The target is the transposase zinc-ribbon domain-containing protein of Ornithobacterium rhinotracheale.

Target sequence: MKSLENVFLETNLVDFAHMIQSDEDCKQFLVEYKWKEGFECHKCHHTAFQERKDHSRTCNKCSYTESPTAHTIFHKVKFGLTKSFFIAFEYFKYKNVDTTSISKIYDIRKSTAAHFVKKLEKVHCLNPNCTCH

Starting nanobody, numbered sequentially: QVQLVESGGGLVQAGGSLRLSCAASGYLGHIIFMGWFRQAPGKEREGVAAMFDTSGNTLYADSVKGRFTISRDKGKNTVYLQMDSLKPEDTATYYCAAFKLRSDGTTPFQWGQGTQVTVSS

The two are predicted to dock like this:
């Protein structure tokens, strides 16, 4: 499965902005990204599931529930999923984001912006093509 | 809430140049990026160039890379599209757009009225 960073890098901004205009759009994007080829439970590897209203999938065998954001850089984002998508898009394209400007534009605390950018940096540095070291 | 007014369109011979301007007014906070789109008759509106308001980073459609340049003034109220080496295929209505975060958390496009660019062979 292609990394989320690489998917974002291959998507032009205009197409991305047409696809992503709300938190619901972000969830649907992650559903397609994670489960287009089928669901597999992270706990027991069973493939049958029930879909919940928030797009989470509950394994029919062991009852483990996985949200669309789980096991992605967007896991537990509390400041708005749409905001996080556009911050991540710019970061992965350019690697030079200004957290003060992000804080002002997206109306989030500077510490929140800085923490999320650091999370993106960590994910990028795990990419096989990374030169962070 | 944001008003966008394009100018600078016109008729130009192939190989020529034009510079489009987009003046933004109204409430300018929380703009994620501004950009230029175009639509030829019978075709879908397509993205041409964009600039992030957070950093000034720019993006271009492959069809215009090396020929078109997006820029803005120091006040960030006006965005420009310098179009060089124009081709008949660049003939379209050109729209300025702002992609803006609303208080309800959605990010709809805000569009200008458009300016016509016609490139004759």
């Amino acid at each position: 499965m292609k990394s989320l960073e690489n998917v974002f890098l291959e998507t032009n901004l205009v197409d991305f902005a047409h696809m992503i205009q709300s938190d619901e759009d972000c969830k649907q994007f992650l559903v397609e990204y994670k489960w287009k080829e089928g669901f597999e439970c992270h706990k027991c590897h069973h493939t049958a599931f029930q879909e919940r209203k928030d797009h989470s999938r509950t394994c029919n065998k062991c009852s483990y529930t996985e949200s669309p954001t789980a096991h992605t850089i967007f896991h537990k984002v509390k400041f708005g999923l749409t905001k996080s998508f556009f911050i991540a898009f710019e970061y992965f394209k350019y690697k030079n984001v200004d957290t003060t400007s992000i804080s002002k534009i997206y109306d989030i605390r500077k510490s929140t912006a800085a923490h999320f950018v650091k999370k993106l940096e960590k994910v990028h540095c795990l990419n096989p093509n990374c030169t962070c070291h | 809430q944001v008003q966008l007014v394009e100018s600078g369109g016109g008729l130009v011979q192939a190989g020529g140049s034009l510079r489009l301007s987009c003046a933004a007014s109204g409430y300018l906070g929380h703009i994620i990026f501004m950009g230029w789109f175009r639509q030829a008759p019978g075709k879908e509106r397509e993205g041409v160039a964009a600039m992030f308001d957070t950093s000034g980073n720019t993006l271009y459609a492959d069809s215009v890379k090396g020929r078109f340049t997006i820029s803005r003034d120091k006040g960030k109220n006006t965005v420009y599209l310098q179009m060089d080496s124009l081709k008949p295929e660049d003939t379209a209505t050109y729209y300025c757009a702002a992609f803006k975060l609303r208080s309800d958390g959605t990010t709809p496009f805000q569009w200008g009225q458009g300016t016509q660019v016609t490139v004759s062979s």

All structures and effects on binding described here come from computation, and none has been measured.

## Round 1: D53M

Asp53, in the nanobody's CDR2, only grazes the target's Ile105. With methionine there, the modelled interface improves, and this design becomes the running best.

Met53 is just as peripheral, but its neighbors adjust. Thr54 reaches target Tyr106, and Ser55 trades its hydrogen bond to target Glu90 for one to the backbone of Asp98. Removing a negative charge near these acidic residues may help.

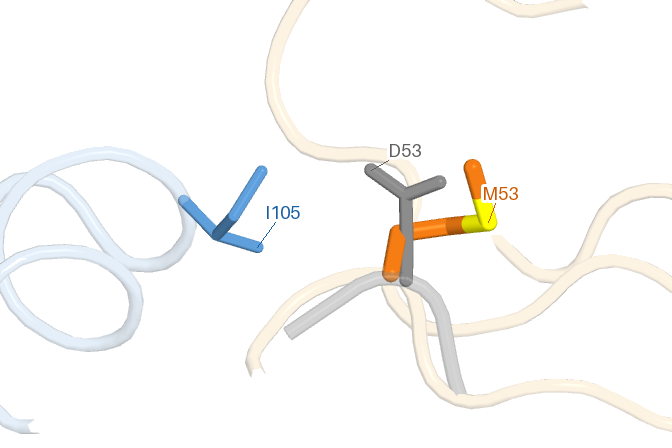
D53M beside Ile105, with the old side chain gray, the new one orange and the target blue. Dashes in these pictures mark polar contacts in a single prediction; the discussion ignores those that don't recur across predictions.

## Round 2: N57D/L59R

In CDR2, Asn57 hydrogen-bonds to the target's Glu90 and Asn96 backbone, while Leu59 rests against target Leu13, Lys93 and Tyr94. Predicted affinity is much lower with this pair, which is dropped.

Both new side chains hydrogen-bond to Tyr94, but Arg59 sits near the positive Lys93, and Asp57 puts an acid where Glu90 had a partner. Either charge could be responsible.

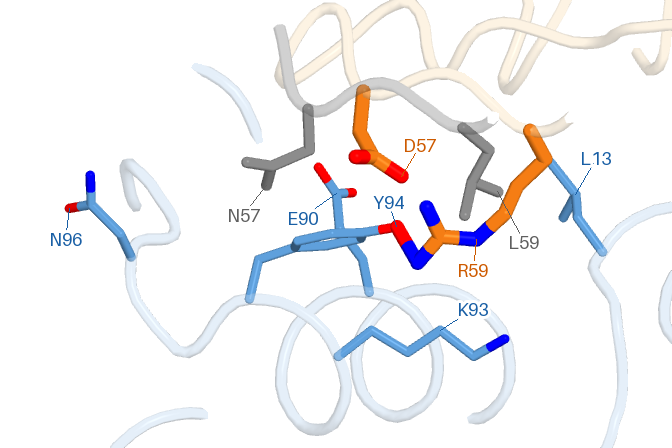
N57D/L59R among target Leu13, Glu90, Lys93, Tyr94 and Asn96.

## Round 3: F99L/T106S

In CDR3, Phe99 lies against the target's Ala17 and Phe86, and Thr106 brushes target Gln21. The substitutions are computed to be favorable, and both join the running best.

Leu99 and Ser106 keep the same partners. Leucine may fit the hydrophobic patch more comfortably, but the contacts do not explain the gain or show which substitution supplies it.

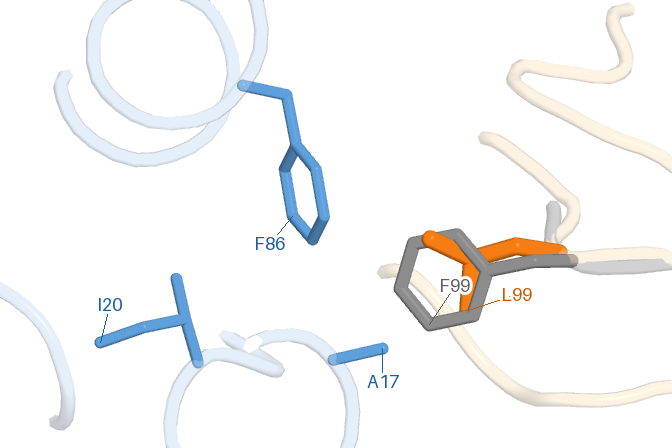
F99L with target Ala17, Ile20 and Phe86.

## Round 4: I32M/L101R

Ile32 of CDR1 contacts the target's Phe86 and Tyr106, and Leu101 of CDR3 lies against target Lys83 and Tyr106. The modelled interface deteriorates sharply, so neither substitution is kept.

Met32 retains both aromatic partners, whereas Arg101 loses Tyr106 and brings its positive charge close to Lys83. Repulsion and lost packing make arginine the likelier cause, although it is not tested alone.

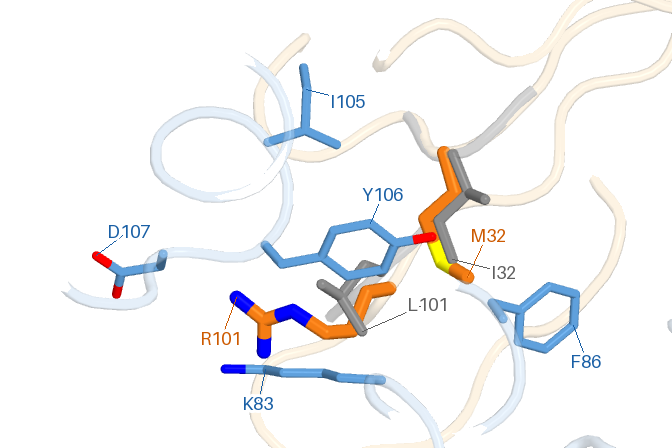
I32M/L101R near target Lys83, Phe86 and Tyr106.

## Round 5: F33H/N57Y

Phe33 of CDR1 covers the target's Leu13 and Ala17, while the binder's Asn57 links target Glu90 and Asn96. This combination is predicted to be very harmful, and the running best stands.

His33 loses Ala17, and Tyr57 leans on target Lys93 and Tyr94 without the former hydrogen bonds. A smaller, more polar ring probably suits the nonpolar patch poorly, and tyrosine's bulk may add a cost.

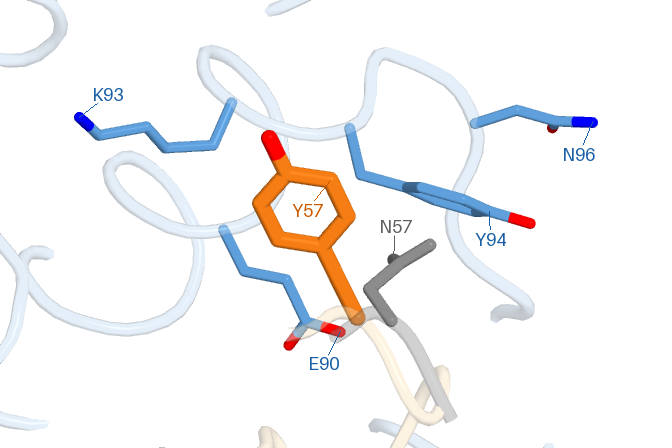
N57Y with target Glu90, Lys93, Tyr94 and Asn96.

## Round 6: F33Y/F109Y

Two binder rings each acquire a hydroxyl: Phe33, over the target's Leu13 and Ala17, and Phe109 of CDR3, also against Ala17. Predicted affinity is essentially unchanged, and the pair is not adopted.

Tyr33 holds both contacts, while Tyr109 only skims target Val14 and Ala17. Tyrosine seems to preserve the coverage that histidine lacks at position 33.

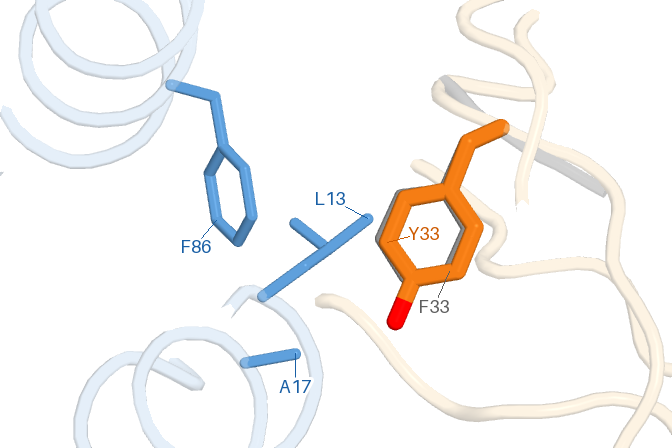
F33Y with target Leu13, Ala17 and Phe86.

## Round 7: T54N/L99M

Thr54 of CDR2 hydrogen-bonds to the target's Glu90 and nestles among its Ser101, Ile102, Ile105 and Tyr106. The binder's Leu99 meets target Ala17 and Phe86. The pair is computed to be unfavorable and is discarded.

Asn54 keeps the hydrogen bonds but loses Ile102 and Tyr106, while Met99 retains leucine's partners. Threonine's methyl group plausibly supplies packing that a polar amide cannot.

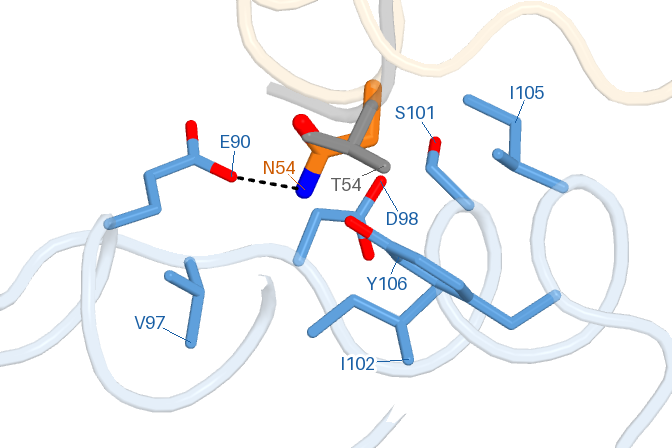
T54N among target Glu90, Ser101, Ile102, Ile105 and Tyr106.

## Round 8: F33Y/G105P

The binder's Phe33 sits on target Leu13 and Ala17, and Gly105 of CDR3 lightly touches target Thr82. Predicted affinity is far lower, leaving the running best as it is.

Pro105 makes no lasting contact, binder Tyr33 and Leu99 both lose Ala17, and binder Thr107 loses its hydrogen bond to the target's Ile20 backbone. Since F33Y appears tolerated in round 6, proline probably distorts CDR3 where glycine lets it bend.

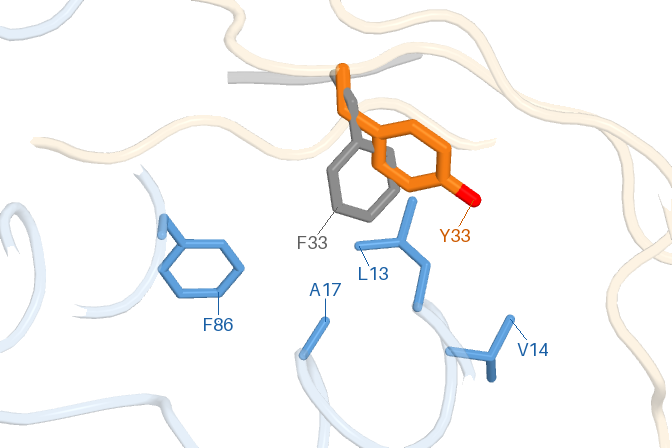
F33Y with target Leu13, Val14, Ala17 and Phe86.

## Round 9: L59I/L101F

The binder's Leu59 touches target Leu13 and Lys93, and its Leu101 touches target Lys83 and Tyr106. The modelled interface deteriorates, so both leucines stay.

Ile59 keeps its partners and adds target Tyr94. Phe101 gains target Thr82 but gives up Tyr106, which may be the costly exchange.

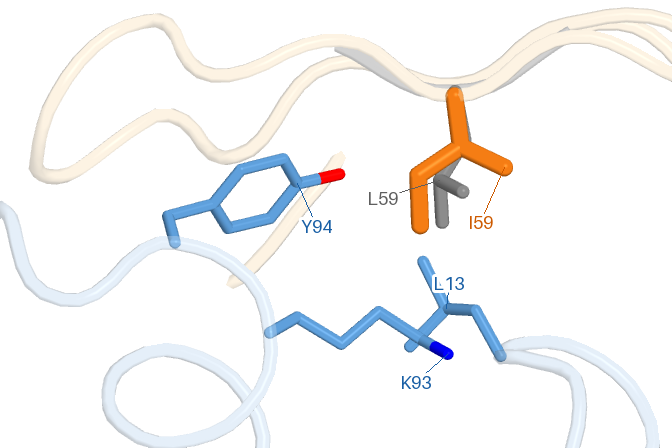
L59I with target Leu13, Lys93 and Tyr94.

## Round 10: A50I/L101F

Ala50 of CDR2 just reaches the target's Leu13, while the binder's Leu101 again starts against target Lys83 and Tyr106. These substitutions are predicted to be harmful and are set aside.

Ile50 meets Leu13 more fully, and Phe101 again swaps Tyr106 for Thr82. Every replacement of Leu101 so far loses Tyr106, suggesting that this contact matters, though each comes with a second substitution.

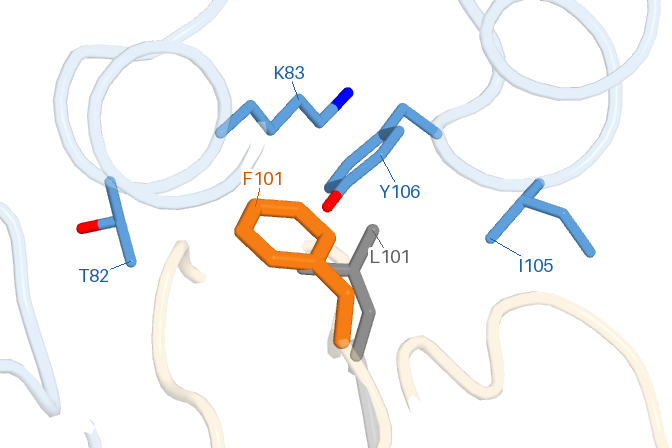
L101F with target Thr82, Lys83, Ile105 and Tyr106.

## Round 11: G29P/P108A

Neither Gly29 in CDR1 nor Pro108 in CDR3 is in steady contact with the target. Predicted affinity is higher, and the running best takes both substitutions.

The new residues also stay off the target, and binder Thr107 even loses its hydrogen bond to the target's Ile20 backbone, so contacts offer no explanation. Proline might stiffen CDR1, or alanine might relax CDR3.

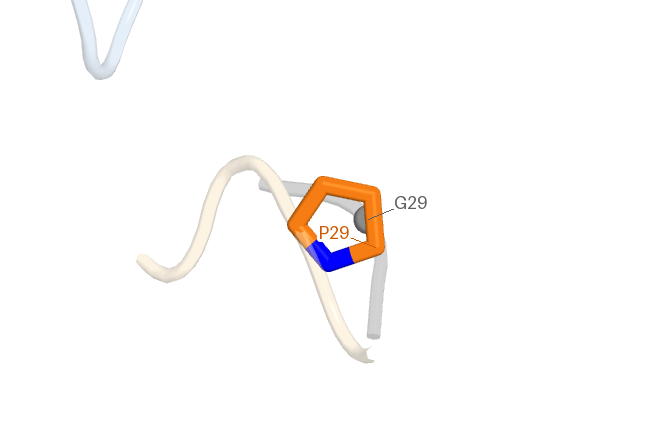
G29P, with no target residue near enough to draw.

## Round 12: T107L

Thr107 of CDR3 shares a backbone-to-backbone hydrogen bond with the target's Gln21. Leucine here is computed to be unfavorable, and threonine remains.

Leu107 keeps that bond and reaches target Thr82 and Phe86, but binder Leu99 loses target Ala17 and binder Thr54 loses its packing against target Ser101. The larger side chain may gain its contacts by disturbing the fit elsewhere.

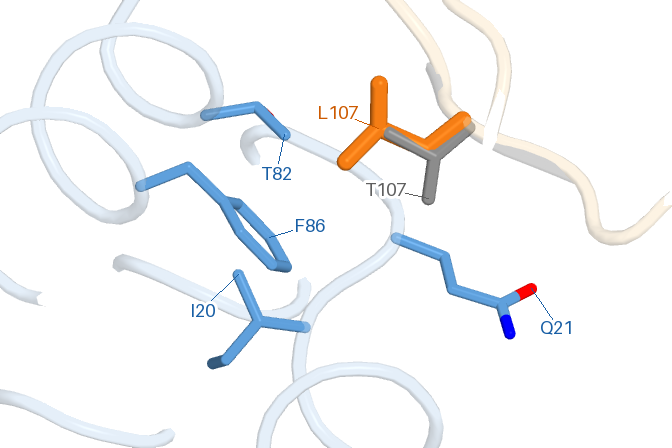
T107L with target Ile20, Gln21, Thr82 and Phe86.

## Round 13: I31L/T58V

Ile31 of CDR1 grazes the target's Ile105, and Thr58 of CDR2 hydrogen-bonds through its backbone to target Tyr94. The pair is predicted to be harmless but brings no gain, so it is left out.

Leu31 and Val58 reproduce these contacts. A glancing touch and a backbone bond probably ask little of the side chains.

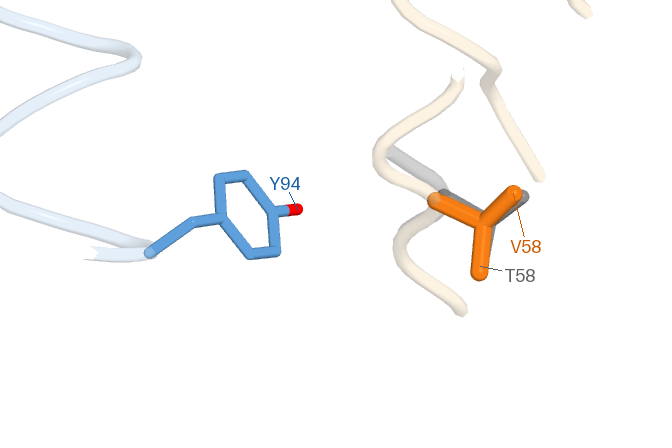
T58V beside target Tyr94.

## Round 14: I32L/G105F

The binder's Ile32 rests on target Phe86 and Tyr106, and its Gly105 skims target Thr82. With both replaced, the modelled interface deteriorates, and the running best is retained.

Leu32 keeps both partners. Phe105 adds contacts with target Gly80 and Lys83 and a backbone hydrogen bond to Thr82, so lost contacts do not explain the result. Removing glycine may strain the loop, or leucine's different branching may fit less well.

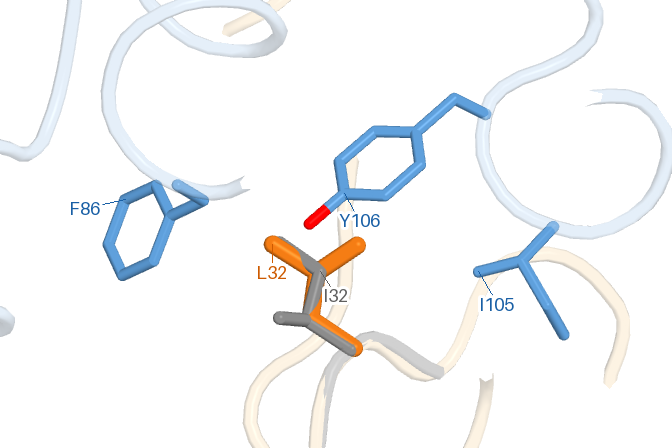
I32L with target Phe86, Ile105 and Tyr106.

## Round 15: N57S

The binder's Asn57 lies against target Tyr94 and hydrogen-bonds to Glu90 and the Asn96 backbone. Predicted affinity is about the same with serine, so asparagine stays.

Ser57 keeps only Tyr94, while binder Ser55 switches from target Asp98 to Glu90. Asparagine's hydrogen bonds thus look dispensable, and the losses in rounds 2 and 5 more likely reflect charge, bulk or the accompanying substitutions.

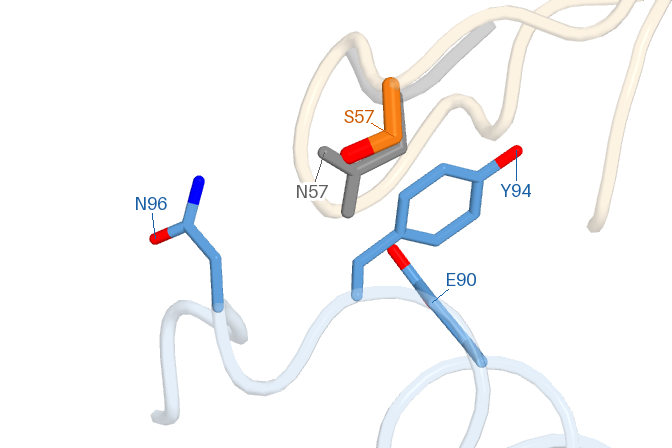
N57S with target Glu90, Tyr94 and Asn96.

## What the predictions favor

The best design comes from round 11 and carries G29P/D53M/F99L/T106S/P108A. Its interface is modelled with confidence, and its predicted affinity is much higher than the starting nanobody's.

Final sequence: QVQLVESGGGLVQAGGSLRLSCAASGYLPHIIFMGWFRQAPGKEREGVAAMFMTSGNTLYADSVKGRFTISRDKGKNTVYLQMDSLKPEDTATYYCAALKLRSDGSTAFQWGQGTQVTVSS

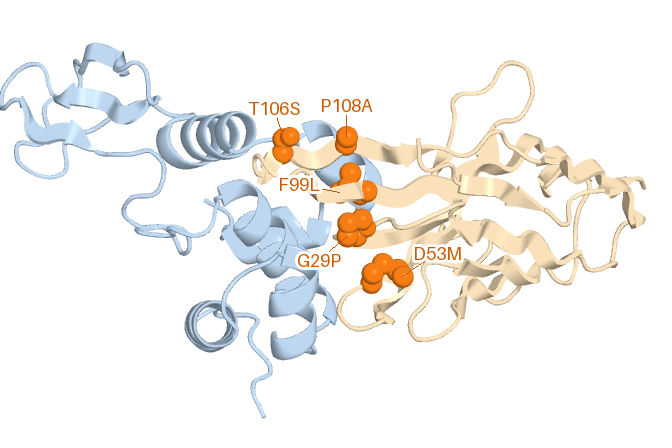
The final complex, with the target pale blue, the binder pale orange and the substituted side chains as orange spheres.

The predictions favor a binder that covers the target's helices with hydrophobic side chains. Aromatic rings at binder positions 33 and 52 meet target Leu13, while the binder's aliphatic Ile32, Leu99 and Leu101 together cover target Ala17, Phe86 and Tyr106. In CDR2, Thr54 combines nonpolar packing with a hydrogen bond to target Glu90, Leu59 lies against target Leu13 and Tyr94, and position 57 suits a small, neutral, polar residue.

Judging mostly from paired substitutions, the predictions disfavor positive charge beside target Lys83 or Lys93, negative charge beside Glu90, extra bulk at binder positions 101 and 107, and replacing the binder's Gly105. The computed gains come from substitutions that preserve the main contacts, mostly at the edge of the interface or away from it.